Substitutions in a nanobody directed at a TonB C-terminal domain

The target was a TonB C-terminal domain-containing protein from Pseudomonadota. The site lay along the strand from its C-terminal region, together with neighbouring strands and loops. All structures and binding effects reported here were predicted, and none was measured.

Target sequence: MNNPAPDYPRLSKRLREEGVVVLELVVHKDGSVSQVEVQRSSGYPRLDKAALAAVRNWRYVPATRNGEAIDYRYRQPIEFSLTRAQQ

Starting nanobody: QVQLVESGGGLVQTGGSLRLSCAASGRTSSIRAMGWFRQAPGKEREFVSSIIWLAGYPFYANSVKGRFTISRDNAKNTVYLQMNSLKAEDTAVYYCAAETRNYYVSEGPGNYDYWGQGTQVTVSS

This is the structural model for those sequences.
């Protein structure tokens, strides 16, 4: 499973903007996502937008109930940190 | 290649408190999030709480919000779950979990790649 990190916006890097975006989303039985919304802003719209763009294409292991996959609403934090040198 | 060891479970009366600990060892620098899940007899494993490791940002299941607090000690590679105002419904085996591969995981157990053996919490009246 490979959910690529959001692109760290170049202007945000230059301005040293960091934070955590909390998204809310529905994970479907097939692992796809929908209804991706910002539940809590990072404080920087540019970071929020980058998080939204990345997560729309992510895949998850679906939730189960009695062994069967179900649709489920998750909260998904996305961290933007300049001290994680891999970005 | 992360190992997780839980401790702090036990028997406690309704309204009481317990503090769970989970010590991580091995390649702990790869940890991105740690969390707690629980499983009562006859029920599916459910999310309790998680924390983003570097940011220290916590998440809680609605059923425990306001009663449980997750925290971490980066120097000891240890996560804690302070459980207050315990109810009979909190009786379960509590599992520590770590996420090292996916960037952003909070609630789904299938997204955690390392698990502890579990510690029993029993709340009696």
């Amino acid at each position: 499973m490979n959910n690529p990190a959001p692109d760290y916006p170049r202007l945000s890097k230059r301005l040293r903007e960091e934070g955590v975006v909390v998204l809310e989303l529905v994970v479907h039985k097939d692992g796809s996502v929908s209804q991706v919304e910002v539940q809590r802003s990072s404080g920087y719209p540019r970071l929020d937008k980058a998080a939204l763009a990345a997560v729309r294409n992510w895949r998850y292991v679906p939730a189960t109930r009695n062994g069967e996959a179900i649709d489920y609403r998750y909260r998904q934090p996305i961290e933007f940190s300049l001290t994680r040198a891999q970005q | 290649q992360v190992q997780l060891v839980e401790s702090g479970g036990g028997l406690v009366q309704t309204g009481g408190s317990l503090r769970l600990s989970c010590a991580a060892s091995g390649r702990t620098s790869s940890i991105r999030a740690m969390g707690w899940f629980r499983q009562a007899p006859g029920k599916e494993r459910e999310f309790v709480s998680s924390i983003i490791w570097l940011a220290g940002y916590p998440f809680y299941a609605n059923s425990v919000k306001g009663r449980f607090t997750i925290s971490r000690d980066n120097a000891k590679n240890t996560v804690y779950l302070q459980m207050n105002s315990l109810k009979a419904e909190d009786t379960a085996v509590y599992y520590c979990a770590a996420e090292t591969r996916n960037y952003y995981v909070s609630e789904g157990p299938g997204n955690y790649d390392y698990w502890g053996q579990g510690t029993q919490v029993t709340v009696s009246s």

Numbering is sequential along each chain. Substitutions always refer to the nanobody, and each mutant was compared with the baseline, the best design up to that point.

1. N102K, V105L and S106E altered CDR3. Asn102 and Val105 had grazed target Met1 and Gln76, respectively, and Ser106 had hydrogen-bonded to the target's Arg75 backbone. The mutant was probably a worse binder by prediction. No reliable pose emerged, although placing Glu106 beside the binder's Glu107 may have crowded negative charge.

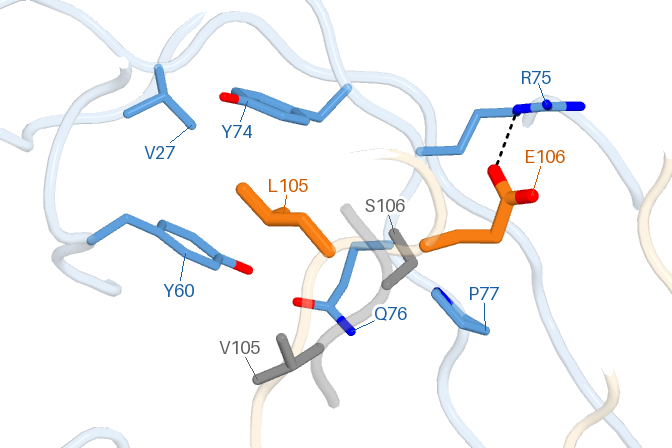
V105L and S106E near target Tyr60, Tyr74, Arg75 and Gln76, with old side chains gray, new ones orange and target residues blue. Throughout, dashed lines are the polar contacts of just the one model drawn; a bond that most other predictions lack is treated as absent in the text.

2. S30G in CDR1 and A55D in CDR2 accompanied S106E. Ser30 had lacked steady contacts, Ala55 had brushed target Val20 and Glu79, and Ser106 had bonded to the target backbone. The combination was expected to weaken the complex. Its placement was uncertain, and the adjacent glutamates were again a possible cause.

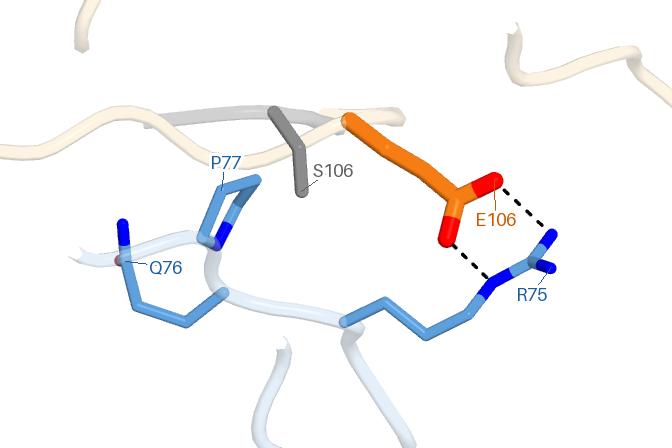
S106E with target Arg75, Gln76 and Pro77.

3. L54Y and E107G replaced CDR2 Leu54, which had rested against target Arg84, and CDR3 Glu107. The glutamate had packed against target Tyr74 and held Arg75 through a salt bridge and a hydrogen bond to its backbone. Predicted affinity declined. The mutant could not be placed confidently, perhaps because glycine offered no charge to pair with Arg75.

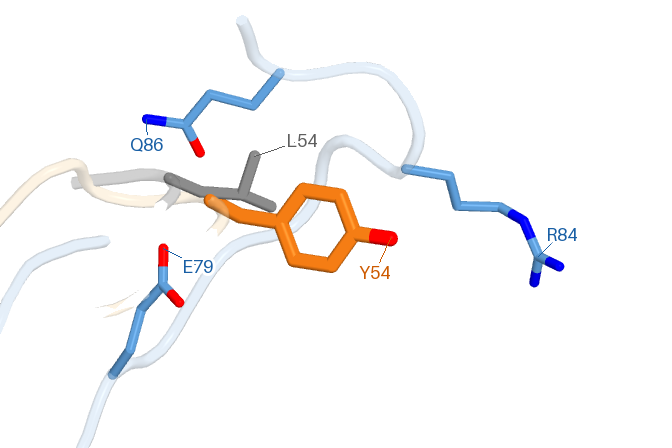
L54Y with target Glu79, Arg84 and Gln86.

4. Y104H and S106L changed two CDR3 residues. Tyr104 had packed against target Pro77 and hydrogen-bonded through its backbone to Gln76, while Ser106 had bonded to the target's Arg75 backbone. Modelled binding was about neutral, and the baseline stood. His104 kept the backbone bond but lost the proline contact, whereas Leu106 traded its hydrogen bond for packing against target Tyr60, Tyr74 and Gln76. Gains and losses may have cancelled.

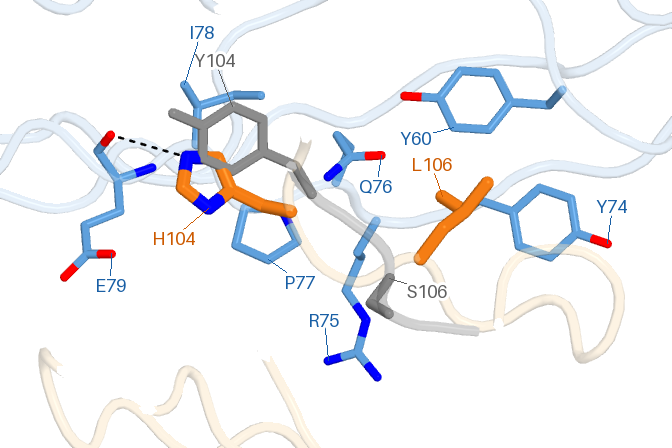
Y104H and S106L with target Tyr60, Tyr74, Gln76 and Pro77.

5. I31L and E107S replaced CDR1 Ile31, in marginal contact with target Arg84, and Glu107, the salt-bridge partner of target Arg75. The pair was expected to weaken the complex greatly. No dependable pose was found. As with Gly107, this stretch of CDR3 was left without an acid, a plausible liability opposite an arginine.

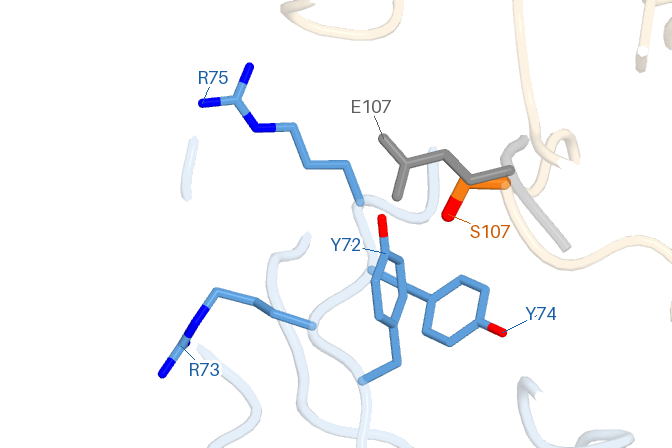
E107S with target Tyr72, Tyr74 and Arg75.

6. S30G, A55D and V105L were combined. Ser30 had made no stable contact, Ala55 had skimmed target Val20 and Glu79, and Val105 had scarcely reached target Gln76. Predicted affinity improved, and all three substitutions entered the baseline. Asp55 formed a salt bridge with target Arg40, Leu105 packed against target Tyr60, Tyr74 and Gln76, and Gly30 grazed target Arg84. In the shifted pose, binder Arg32 paired with target Glu79, while framework Glu44 lost contacts with the target's Thr64–Asn66 loop. Better charge pairing and leucine's longer reach probably outweighed that loss, though their shares were not separable.

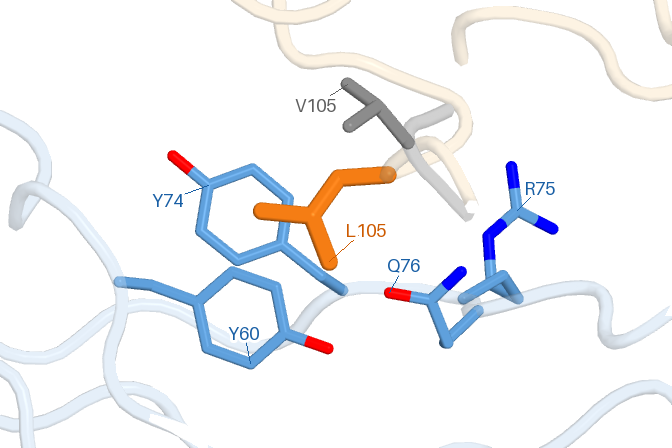
V105L with target Tyr60, Tyr74, Arg75 and Gln76.

7. Y104N and L105D replaced Tyr104, which had engaged target Gln76 and Pro77, and Leu105, which had lain against target Tyr60, Tyr74 and Gln76. The prediction was for a far worse binder. No credible pose resulted. Small polar side chains probably suited this largely nonpolar surface poorly, since burying them costs hydration and returns little packing.

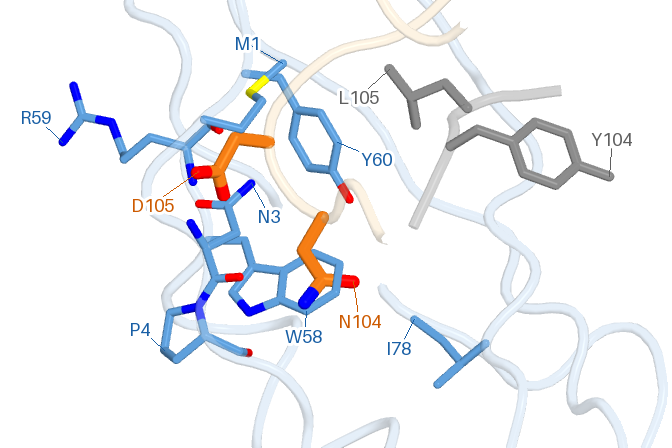
L105D and Y104N with target Trp58, Tyr60 and Ile78.

8. I52F and S106V replaced CDR2 Ile52, packed against target Val20 and Pro77, and Ser106, which had packed against target Arg75 and hydrogen-bonded to its backbone. The complex was expected to remain about as stable, and the baseline was retained. Phe52 covered the same residues. Val106 kept the bond between backbones and reached target Pro77, but lost serine's additional hydrogen bond. Binder Phe59 lost its Pro77 contact, so packing appeared merely redistributed.

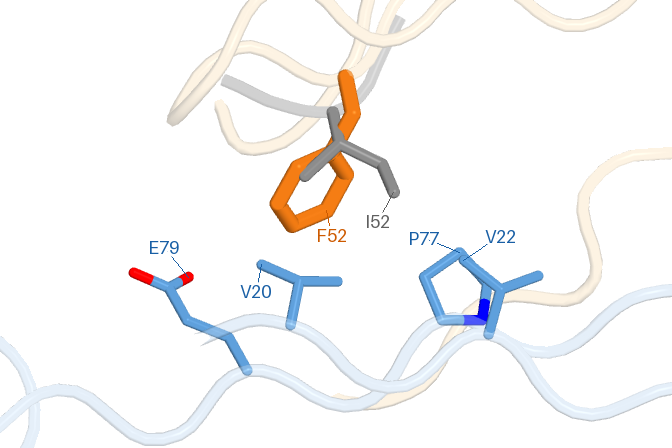
I52F with target Val20, Val22 and Pro77.

9. E99L and E107D altered CDR3. Glu99 had no persistent target contact, whereas Glu107 had packed against target Tyr74 and paired with Arg75. Computed affinity rose, and both substitutions were carried forward. Leu99 also stayed off the target, and Asp107 only brushed target Tyr72 and Arg75, although it preserved the local negative charge. The pose moved, bringing binder Tyr103 to target Gln76 and Pro77. Contacts at the substituted positions did not explain the gain.

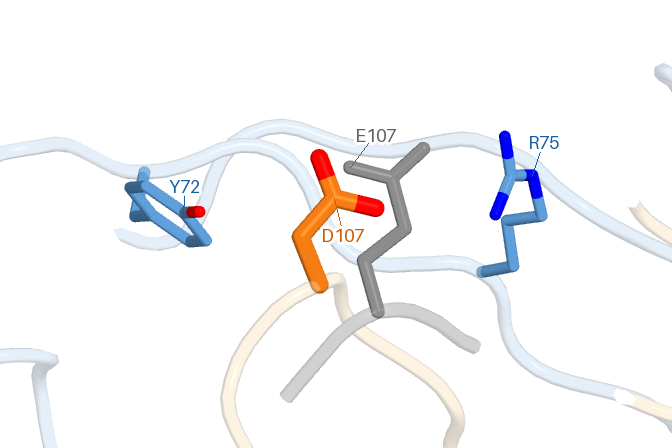
E107D with target Tyr72 and Arg75.

10. L54F and Y104D replaced Leu54, now against target Val20 and Glu79, and Tyr104, now against target Tyr60 and Tyr74. The modelled mutant was probably a worse binder. Phe54 extended its contacts to target Glu18 and Gly19, but Asp104 made only a backbone hydrogen bond to target Gln76. The pose shifted, and binder Tyr103 lost target Pro77 and Glu79. Removing the ring at 104 may have cost more than Phe54 recovered.

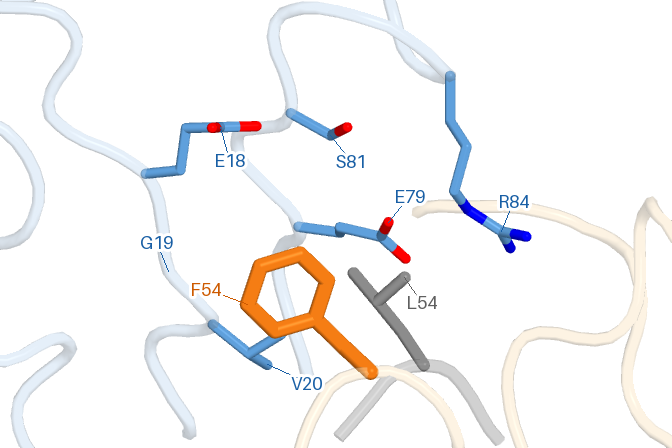
L54F with target Glu18, Gly19, Val20 and Glu79.

11. L54R, F59W and S106G were introduced together. Leu54 had contacted target Val20 and Glu79, CDR2 Phe59 had covered target Val22 and Arg75, and Ser106 had touched target Tyr74. A much weaker complex was expected. Arg54 formed salt bridges with target Glu18 and Glu79, but Trp59 lost Val22 and Gly106 made little contact. Binder Ile52 also left target Pro77 as the pose changed. Exposed ion pairs apparently could not offset the lost packing.

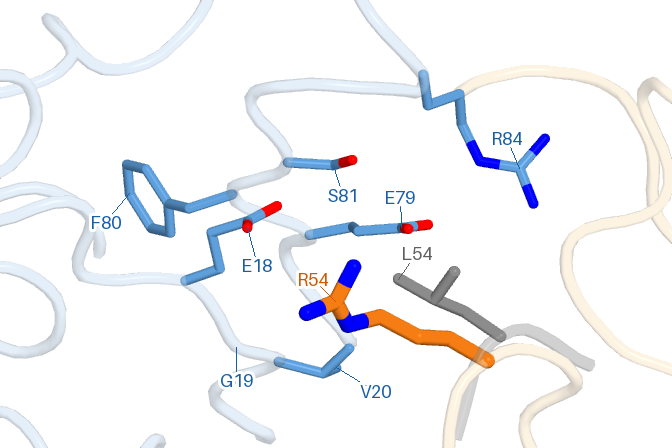
L54R with target Glu18, Val20 and Glu79.

12. D55Y and F59Q altered CDR2. Asp55 had paired with target Arg40 and touched Val20, while Phe59 had packed against target Val22 and Arg75. Predicted affinity fell sharply. The binding mode was unresolved, and either the missing acid or the missing aromatic ring could have been responsible.

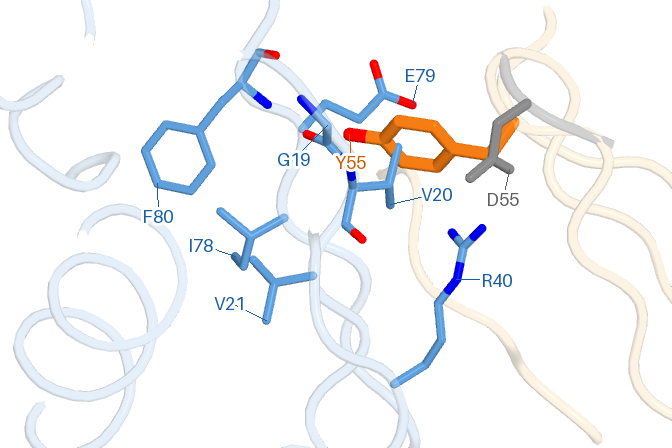
D55Y with target Val20, Arg40 and Glu79.

13. N102K and G108N changed two CDR3 residues that had no steady target contacts. This mutant was predicted to be a better binder and became the baseline. Asn108 packed against target Tyr74, and Lys102 grazed target Ala85. In the adjusted pose, binder Tyr57 reached target Val22, Phe59 regained target Pro77, and the backbone of framework Tyr60 bonded to target Arg75. Binder Tyr103 lost target Gln76 and Pro77, but better seating around CDR2 may have more than compensated.

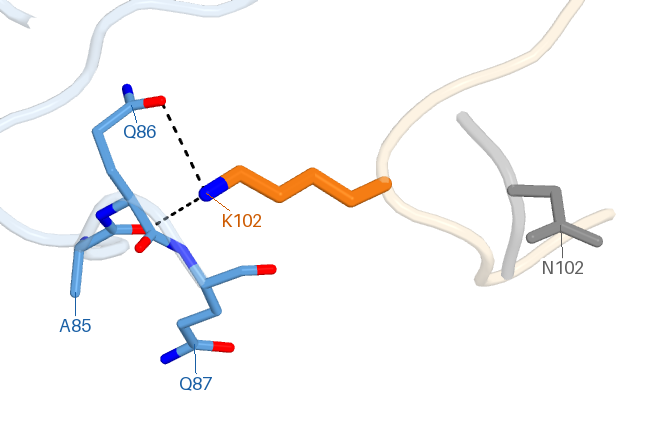
N102K with target Ala85, Gln86 and Gln87.

14. I52L and S106N replaced Ile52 and Ser106, both packed against target Pro77. Ser106 had also made backbone and side-chain hydrogen bonds to the target's Arg75 backbone. The pair was expected to weaken the complex. Leu52 added contact with target Val20, and Asn106 packed against Arg75 but kept only the bond between backbones. Binder Phe59 lost Pro77. Similar losses had been tolerated in mutant 8, so the contacts explained the decline only partly.

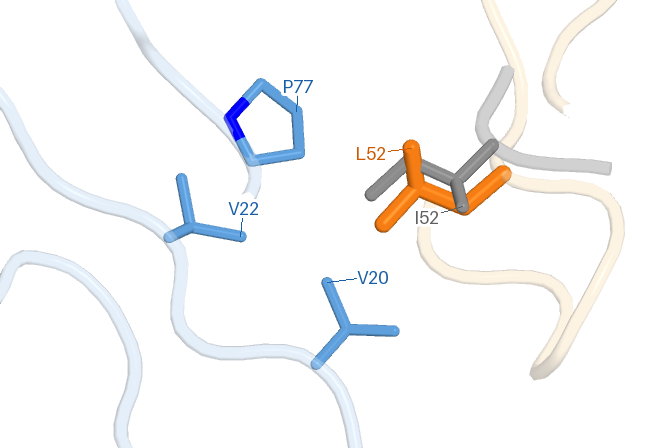
I52L with target Val20, Val22 and Pro77.

15. S29F, G56D and S106E spanned all three CDRs. Ser29 had brushed target Arg84, Gly56 had made no steady contact, and Ser106 had engaged target Arg75 and Pro77. Computed affinity declined steeply. Glu106 formed a salt bridge with Arg75, while Phe29 and Asp56 found no stable partners. Binder Tyr57 lost target Val22, and binder Asp107 lost target Tyr74. Acids now adjoined at binder positions 55–56 and 106–107, and repulsion may have disturbed either loop.

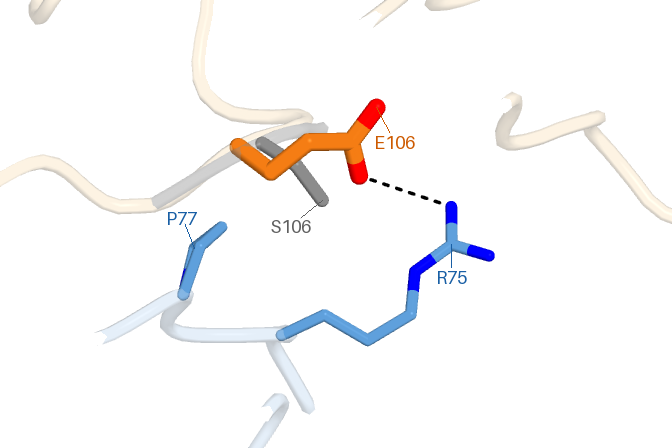
S106E with target Arg75 and Pro77.

16. S106E was paired with D107S. Ser106 had bonded to the target's Arg75 backbone and touched Pro77. Asp107, in this baseline, had packed against target Tyr74 and held Arg75 by a salt bridge and a hydrogen bond. The prediction was for a far better binder, and both substitutions were adopted. Glu106 took over the salt bridge, kept both hydrogen bonds to the Arg75 backbone and packed against Tyr74 and Arg75, while Ser107 made only slight contact. S106E had fared poorly in every mutant with an acid at 107, as had Ser107 without an acid at 106. This suggested that the site favored a single, well-placed negative charge.

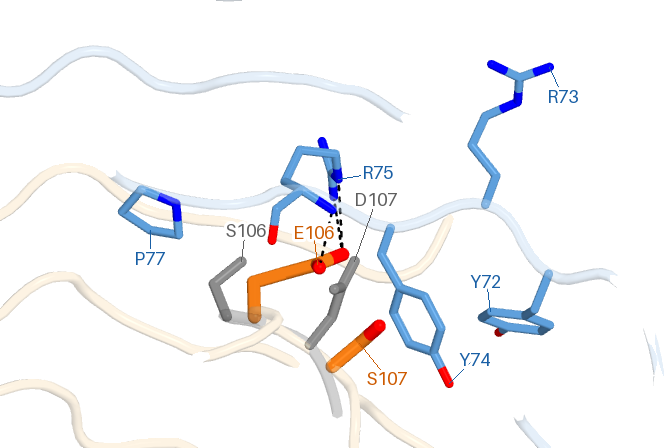
S106E and D107S with target Tyr72, Tyr74, Arg75 and Pro77.

17. I52M and Y57S replaced Ile52, against target Pro77, and CDR2 Tyr57, against target Val22 and Arg40. The complex was expected to weaken markedly. Met52 kept Pro77 and added target Val20, whereas Ser57 hydrogen-bonded to Arg40 but lost the ring's packing. Binder Glu106 also lost target Tyr74. One exposed hydrogen bond was probably a poor substitute for aromatic coverage, though methionine may have contributed.

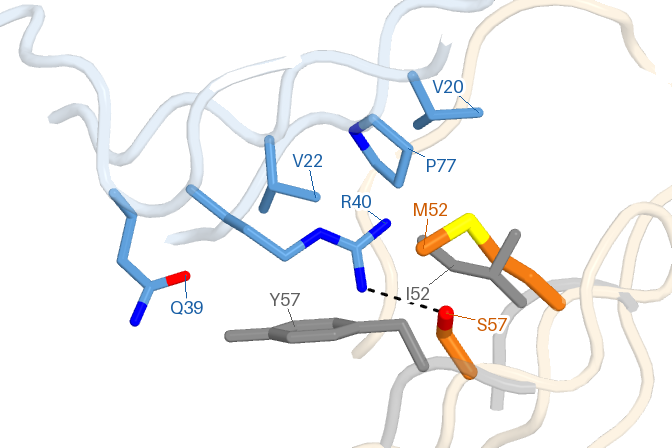
I52M and Y57S with target Val20, Val22, Arg40 and Pro77.

Mutant 16 was the best design overall, with a confidently modelled interface and far better predicted binding than the start. It differed from the start by S30G, A55D, E99L, N102K, V105L, S106E, E107S and G108N.

Final nanobody: QVQLVESGGGLVQTGGSLRLSCAASGRTSGIRAMGWFRQAPGKEREFVSSIIWLDGYPFYANSVKGRFTISRDNAKNTVYLQMNSLKAEDTAVYYCAALTRKYYLESNPGNYDYWGQGTQVTVSS

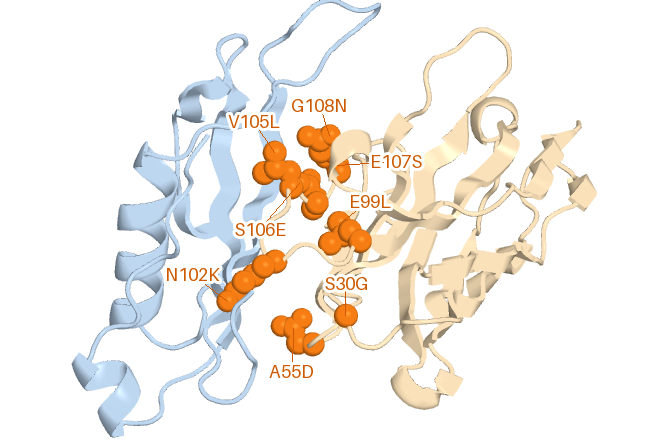
The final complex, with the target pale blue, the binder pale orange and side chains that differ from the start as orange spheres.

The predictions favored a CDR3 laid along target Tyr74–Pro77, with backbone hydrogen bonds from binder positions 104 and 106. Around these, they favored Tyr103 against target Trp58 and Ile78, a ring at 104 near target Pro77, leucine at 105 against target Tyr60 and Tyr74, and a small contact from Asn108 to Tyr74. In CDR2, Ile52, Tyr57 and Phe59 supplied nonpolar cover for target Val22 and Pro77. Three charge pairs completed the interface: binder Glu106 with target Arg75, binder Asp55 with target Arg40, and binder Arg32 with target Glu79.

The models disfavored having acids at both 106 and 107, or at neither. They also disfavored mutants with small polar residues at 57, 104 or 105, or with replacements for Leu54 or Phe59. Because every mutant carried several substitutions, these preferences remained inferences from combinations.